# Substitutions in a nanobody against a Roadblock/LC7 domain protein

The target is a Roadblock/LC7 domain-containing protein from Nitrosopumilus sp.

Target sequence: MAEEISEYRVYEVRCKDVMEEEGVRFAGIIDESGKLLAGGFKPGVSPLEKDKEKFNRFLDRVIEISLRYEHKGTLGELNYVACRRDKVVLVSFPFPISKHLLLVSAEPNVSIEKLAEKICEIFGDSKLFSEWDMKTSN

Starting nanobody, numbered sequentially along the chain: DVQLQASGGGSVQAGGSLRLSCVASQNLSDRYVLGWYRQVPGSQRERVALIIEDFTGYAGSVEGRFTISRDNAKNSIYLQMNNLKPEDSAVYYCRAERRKSYWGQGTQVTVSS

Folding the sequences together gives this model.
């Protein structure tokens, strides 16, 4: 028998699609506490930052900017935050209703705008699932 | 573009069963979110069942009575509907979604008391 579905199963397959894009190393959905809800590193890819405390501090900053200070105001909705480092490109996409964050890491030579466009295309219909009545999914 | 062709609707008495089928014009990988929706005139289209990979979800009103399944070899999605009730009467639409949503044309289900 098939197992019960949750919205995180949709996120899992969307993260898989993102990880197939050229240069992507990691695609994952995290909550406000920094807990990974779906996705992860592409198979065979090792984290560049192995110190868990340093990684957690970085993640807290990304969450702060992308979720906690997200108010549309006169500038409109936040679409993504991108950071280009010598060894990695990081892009975060806020899901403000659910207070989730899609975090993507990629090789430093990727085009951030082209990657972001493809990611938005992959996740474009995810709003339909957040508006569903998923009473059967606990 | 994916084309979806729904079939299997019809008239049935309460307590009866129907099996809906939806055939896709191309292979639907495990990356597609597949589902069945229904609509009564004057109301919004509502989700009935969803399948992704081997995971399923159902609206509370059909839980235990309806079963969604897929057959990748036949590019097909199914909805087995048991113990049908008059309130299940609607046009049923299949949906396949990966980047875009693709909808079948609908198939009418009518359940008489």
């Amino acid at each position: 028998m098939a197992e019960e579905i949750s919205e995180y199963r949709v996120y899992e397959v969307r993260c898989k699609d993102v990880m197939e894009e050229e240069g992507v190393r990691f695609a994952g959905i995290i909550d406000e506490s920094g807990k990974l809800l779906a996705g992860g590193f592409k198979p065979g890819v090792s984290p560049l930052e192995k110190d868990k405390e340093k990684f957690n501090r970085f993640l807290d900053r990304v969450i702060e900017i992308s979720l906690r200070y997200e108010h549309k105001g006169t500038l409109g909705e936040l679409n993504y935050v991108a950071c280009r480092r010598d060894k990695v490109v990081l892009v975060s996409f806020p899901f403000p209703i659910s207070k989730h964050l899609l975090l993507v890491s990629a090789e430093p030579n990727v085009s951030i705008e082209k990657l972001a466009e493809k990611i938005c295309e992959i996740f474009g219909d995810s709003k339909l699932f957040s508006e569903w009545d998923m009473k059967t999914s606990n | 573009d994916v084309q979806l062709q729904a079939s299997g609707g019809g008239s049935v008495q309460a307590g009866g069963s129907l099996r809906l089928s939806c055939v896709a014009s191309q292979n639907l990988s495990d990356r597609y979110v597949l589902g069945w929706y229904r609509q009564v005139p004057g109301s919004q289209r509502e989700r009935v069942a969803l399948i992704i990979e081997d995971f399923t979800g159902y609206a509370g009103s059909v839980e235990g009575r309806f079963t969604i399944s897929r057959d990748n070899a036949k590019n097909s999605i199914y909805l087995q509907m048991n113990n049908l009730k008059p309130e299940d009467s609607a046009v049923y639409y299949c949906r396949a979604e990966r980047r875009k949503s693709y909808w079948g044309q609908g198939t009418q289900v009518t359940v008489s008391s």

All structures and binding effects here were computed, not measured, and may be mistaken.

## Step 1: R95K

Given R95K in CDR3, predicted binding stayed level, so the starting design remained the reference. Arginine had only grazed target D125 and W132, and lysine grazed D125 and L128. One peripheral positive charge apparently served as well as another.

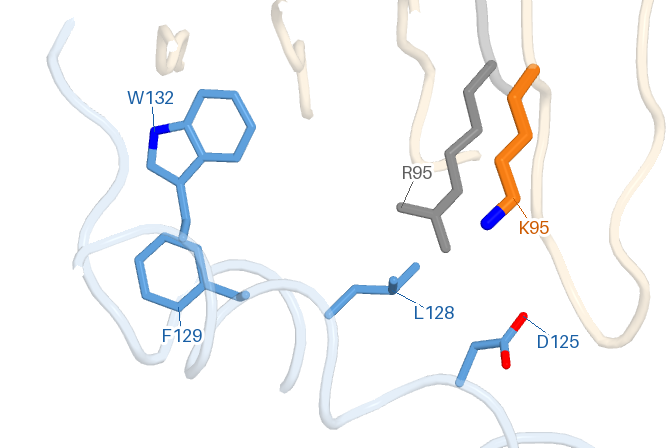
R95K near target D125, L128 and W132, with the old side chain gray, the new one orange and target residues blue. Here and below, any dashes link polar atoms that lie close in one sampled model; the discussion ignores those that don't recur across predictions.

## Step 2: R31I and R99Y

With R31I in CDR1 and R99Y in CDR3, modelled binding fell sharply, and the nanobody could not be placed reliably. R31 had formed salt bridges with target D17 and E20, and R99 with E21 and E121. Neither replacement could pair with these acids, but this step alone could not apportion the loss.

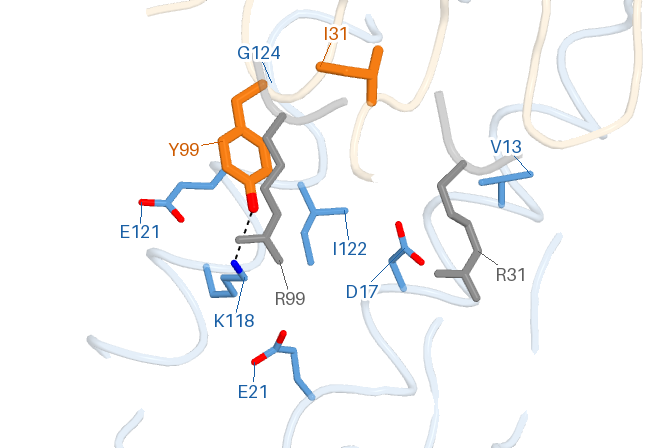
R31I and R99Y with target V13, D17, E21, E121 and I122.

## Step 3: R99Y

One would expect R99Y alone to bind more tightly than the reference, and it became the new reference. Tyrosine gave up the salt bridges and lay against target D17 and I122, suggesting that a broad ring suited this gap between helices better than a charge. That also implicated R31I in the previous loss.

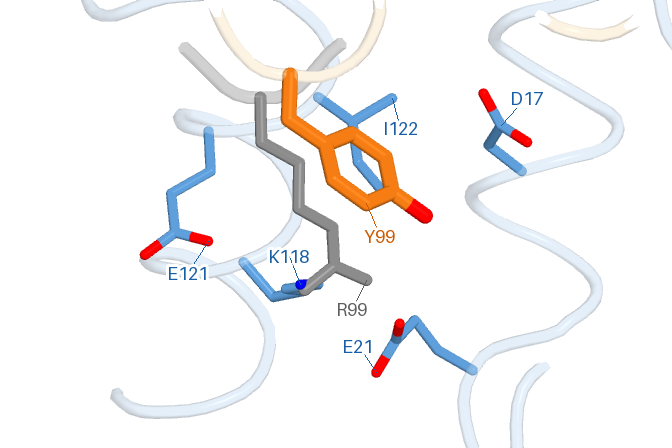
R99Y beside target D17, E21, E121 and I122.

## Step 4: E53W and Y99A

Predicted binding dropped steeply with E53W in CDR2 and Y99A, leaving no trustworthy pose. E53 had rested on target V13 and paired with K16. Tryptophan removed that charge, while alanine removed the ring lying on I122; either could have been responsible.

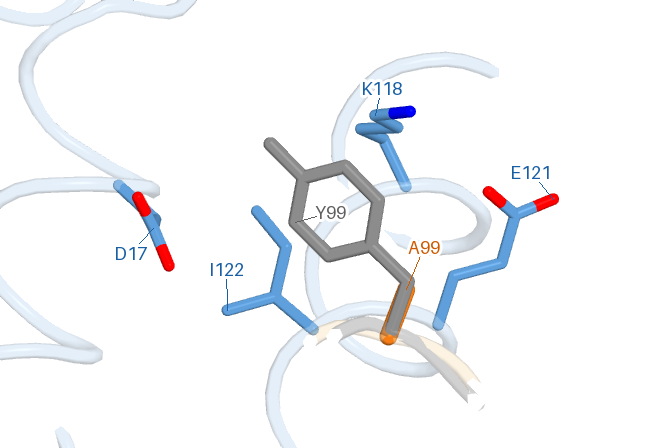
Y99A overlaid on the earlier pose, near target D17 and I122.

## Step 5: R31K and Y99H

Combining R31K with Y99H sent computed binding far down, with no dependable placement. R31 had leaned on target V13 and K16 while bridging D17 and E20. Lysine kept the charge but lacked arginine's branched hydrogen-bonding head, and histidine offered I122 a smaller, more polar ring. Their effects could not be separated.

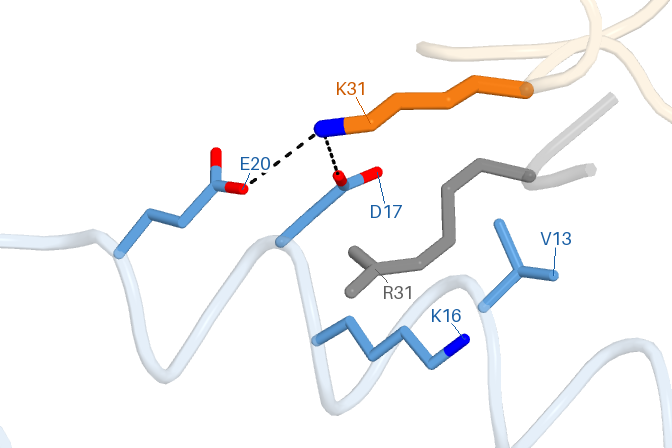
R31K among target V13, K16, D17 and E20.

## Step 6: V33L and Y58S

The variant with V33L in CDR1 and Y58S in CDR2 was expected to bind more tightly, and became the reference. Leucine kept valine's contact with target V10 and also reached F129, plausibly filling more of a hydrophobic patch. Y58 had made no lasting contact, and serine merely brushed W132. Nanobody E63 no longer sat near the like charge of target E4, though E97 lost its salt bridge to R14. Neither substitution was tested alone.

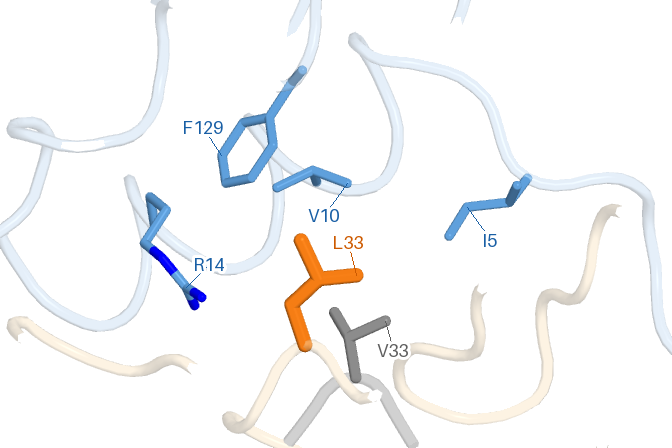
V33L with target I5, V10, R14 and F129.

## Step 7: R31Y and A59W

With R31Y and the CDR2 substitution A59W, predicted binding collapsed and the pose became uncertain. Tyrosine could not reproduce the salt bridges to target D17 and E20, a likely cost, although adding bulk at the previously unengaged position 59 may also have mattered.

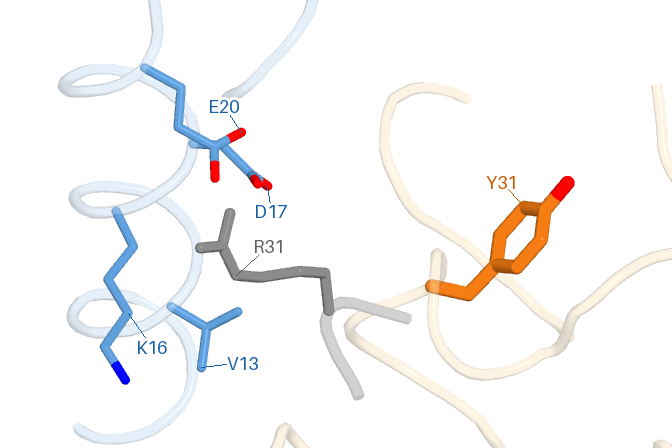
R31Y overlaid on the earlier pose, near target K16, D17 and E20.

## Step 8: I51S and R95F

Modelled binding went up with I51S in CDR2 and R95F, and both entered the reference. Position 51 only skimmed target I5 before and after, while phenylalanine gave up the salt bridge R95 had by then formed with D125 and found no stable partner. These contacts did not explain the gain, which may have come from a shift of the whole nanobody. Its framework R47 now paired with target E4, while I52 left target I5 and F55 left E3 and E4.

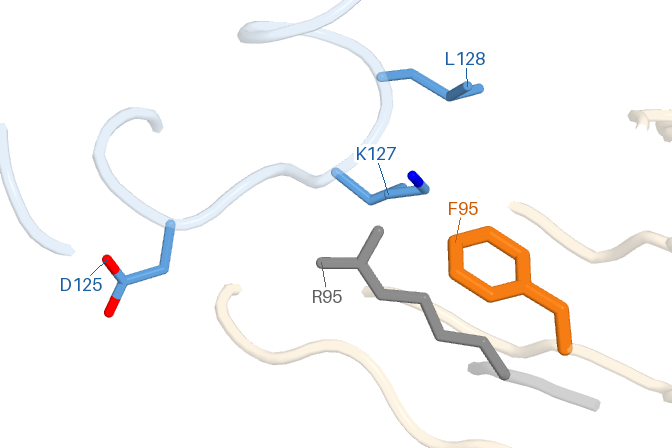
R95F near target D125, K127 and L128.

## Step 9: F55Y and R98A

One would expect far weaker binding from F55Y in CDR2 with R98A in CDR3, and no convincing pose emerged. F55 had lain against target R9, and R98 had bridged to D17 despite the nearby positive R14. Losing that bridge seemed a larger change than adding a hydroxyl, but neither was isolated.

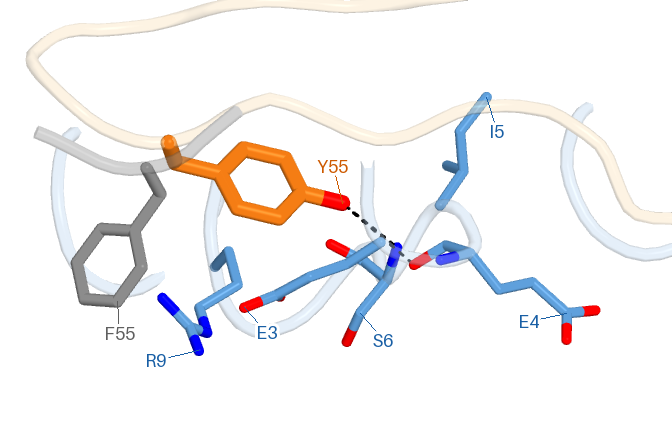
F55Y beside target E4, I5 and R9.

## Step 10: Y32D and S58Y

Given Y32D in CDR1 and the reversion S58Y, predicted binding dropped. Position 32 stayed at the fringe of target R14, while tyrosine lost serine's light contact with the A2–E4 loop. The pose moved: nanobody L33 and R47 met target F129 and E97 regained R14, but R47 lost E4, which perhaps outweighed those gains.

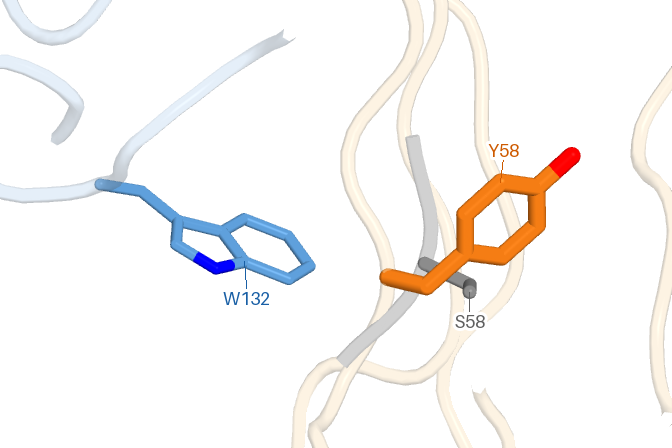
S58Y near target W132, with the old binder overlaid on the new pose.

## Step 11: F55D

With F55D, computed binding stayed put, and the reference was retained. Aspartate replaced the ring's contact with target R9 by a salt bridge, and nanobody E53 and D54 also paired with R9. Charge pairing on this exposed arginine apparently just compensated for the lost ring.

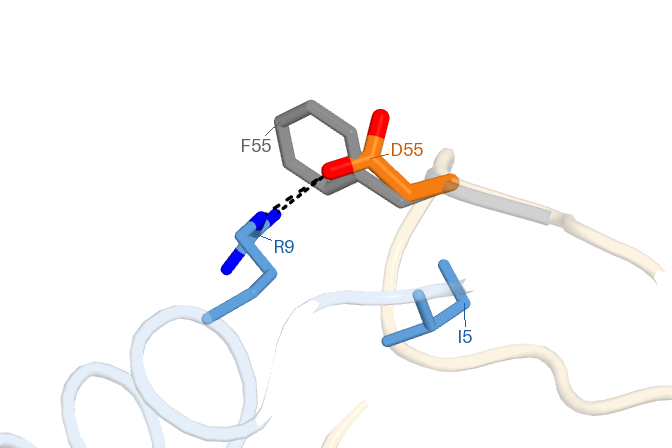
F55D with target I5 and R9.

## Step 12: I52V and R98D

The variant carrying I52V in CDR2 and R98D was expected to bind far more weakly, and its position was unresolved. Valine shortened a side chain that had covered target V10 and V13. Aspartate put a negative charge where arginine had paired with D17, so repulsion was a plausible contributor.

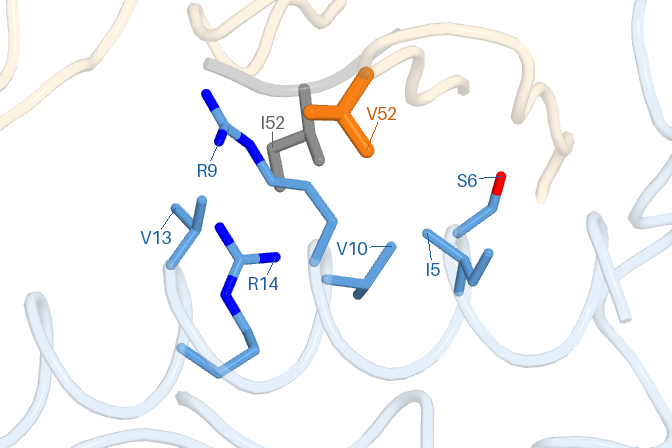
I52V near target R9, V10 and V13.

## Step 13: R31L and S58R

Predicted binding fell heavily with R31L and S58R, and no reliable complex was obtained. Leucine could offer target V13 a greasy surface but had no charge for D17 and E20. Arginine at 58 added bulk beside the A2–E4 loop, which may have compounded the loss.

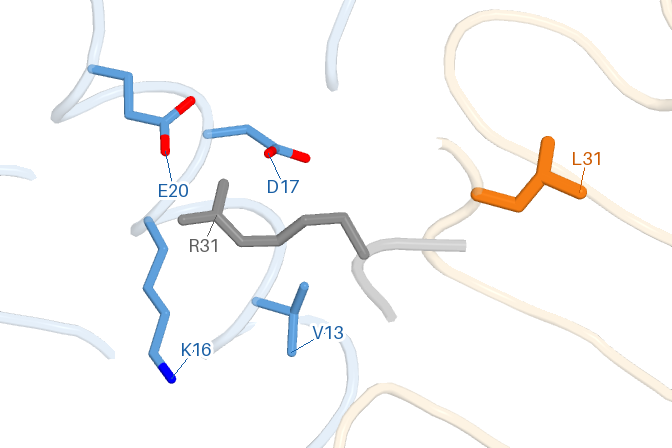
R31L overlaid on the earlier pose, near target V13, D17 and E20.

## Step 14: F95R and Y99R

When F95R and Y99R restored both original arginines, modelled binding went down. Neither residue at 95 held a target contact. R99 bridged to target E21 and still touched I122, but lost tyrosine's contacts with D17 and E121, consistent with a preference for the ring. Nanobody R47 also let go of E4.

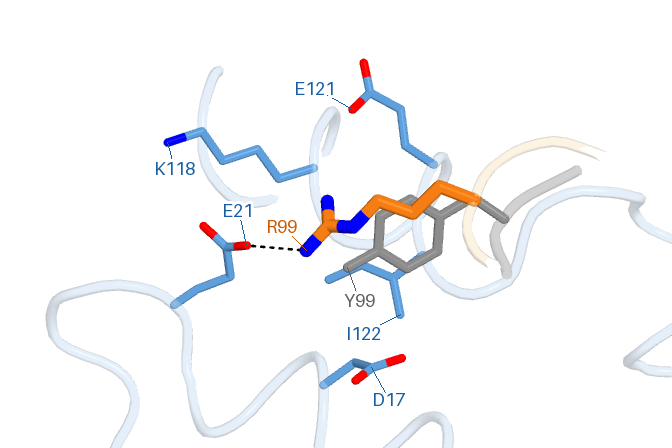
Y99R with target D17, E21, E121 and I122.

## Step 15: S51G and E97F

One would expect weaker binding from S51G with E97F in CDR3. Position 51 remained marginal to target I5. Phenylalanine kept the backbone hydrogen bond to target R14 but exchanged glutamate's hydrogen bond with S126 for contact with G124 and D125. In the shifted pose, nanobody L33 left V10 and R47 left E4, and new contacts with F129 and W132 apparently did not compensate.

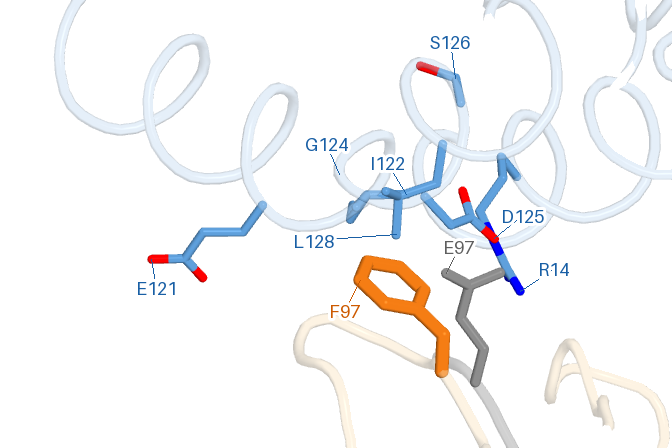
E97F near target R14, G124, D125 and S126.

## Step 16: L33Y and I52W

Given L33Y and I52W, predicted binding plunged and the pose could not be trusted. L33 had fitted against target V10 and L128, and I52 against V10 and V13. Two large rings converging on V10 probably overcrowded that helix face.

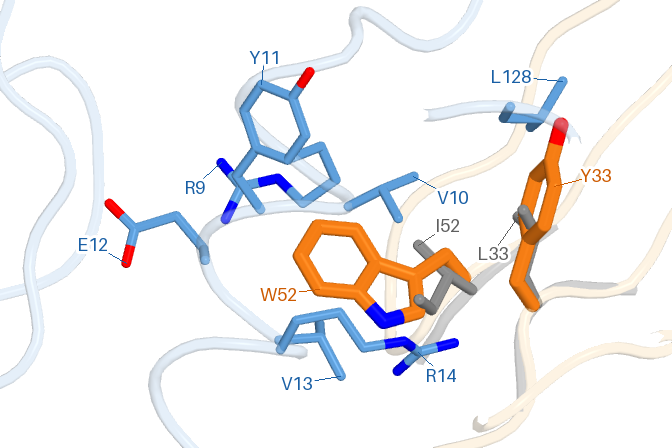
L33Y and I52W overlaid on the earlier pose, around target V10, V13 and L128.

## Step 17: F95E

With F95E alone, computed binding went far down. Neither side chain contacted the target consistently, so direct contacts gave no explanation. The nanobody shifted, its R47 trading target E4 for W132. An added negative charge may have been unwelcome near this acidic surface.

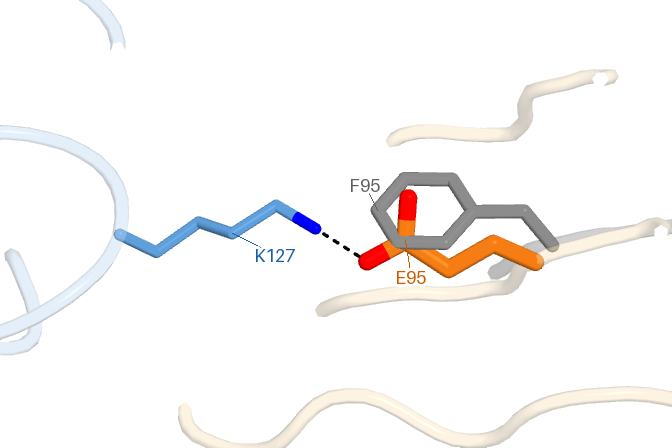
F95E near target K127.

## Step 18: F95V and Y99K

The F95V and Y99K variant was expected to bind more weakly than the reference. Valine gained contact with target L128, as did nanobody Y37, and I52 reached target I5 and R9. Lysine, however, kept only I122 of tyrosine's partners, and R47 again lost E4. Those losses may have outweighed the added packing.

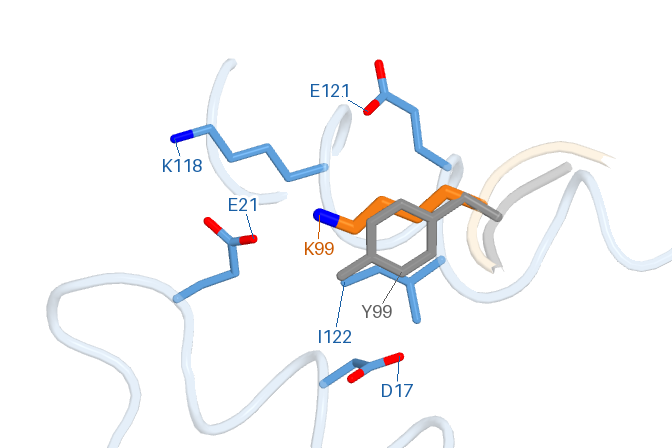
Y99K with target D17, E121 and I122.

## The best design and what the target favors

The best design was the reference from step 8, carrying V33L, I51S, Y58S, R95F and R99Y. It was predicted to bind far better than the start, with a confidently modelled interface.

Final sequence: DVQLQASGGGSVQAGGSLRLSCVASQNLSDRYLLGWYRQVPGSQRERVALSIEDFTGSAGSVEGRFTISRDNAKNSIYLQMNNLKPEDSAVYYCFAERYKSYWGQGTQVTVSS

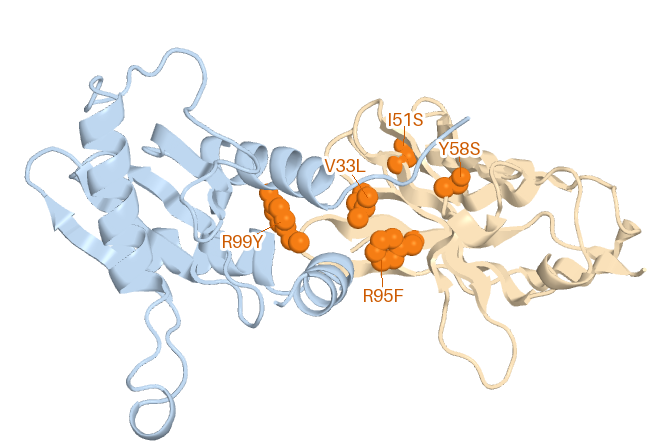
The final complex, with the target pale blue, the nanobody pale orange and the changed side chains as orange spheres.

The predictions favored arginines at nanobody 31 and 98, facing the target's acidic helix surface at D17 and E20. Every variant replacing either fared much worse, although each carried a second substitution. They also favored moderate aliphatic side chains at 33 and 52 over target V10, V13 and L128, and tyrosine at 99 against D17, E121 and I122.

Around that core, the best model paired nanobody E53 with target K16, E97 with S126, and R47 with E4 and E131. Loss of the R47–E4 bridge repeatedly accompanied weaker predicted binding, without being shown to cause it. Position 55 accepted either phenylalanine or aspartate opposite target R9.

The predictions argued against an acid at 95, even though that position made no stable contact. Less certainly, they disfavored large rings at 33 and 52 together, and small or positively charged residues at 99.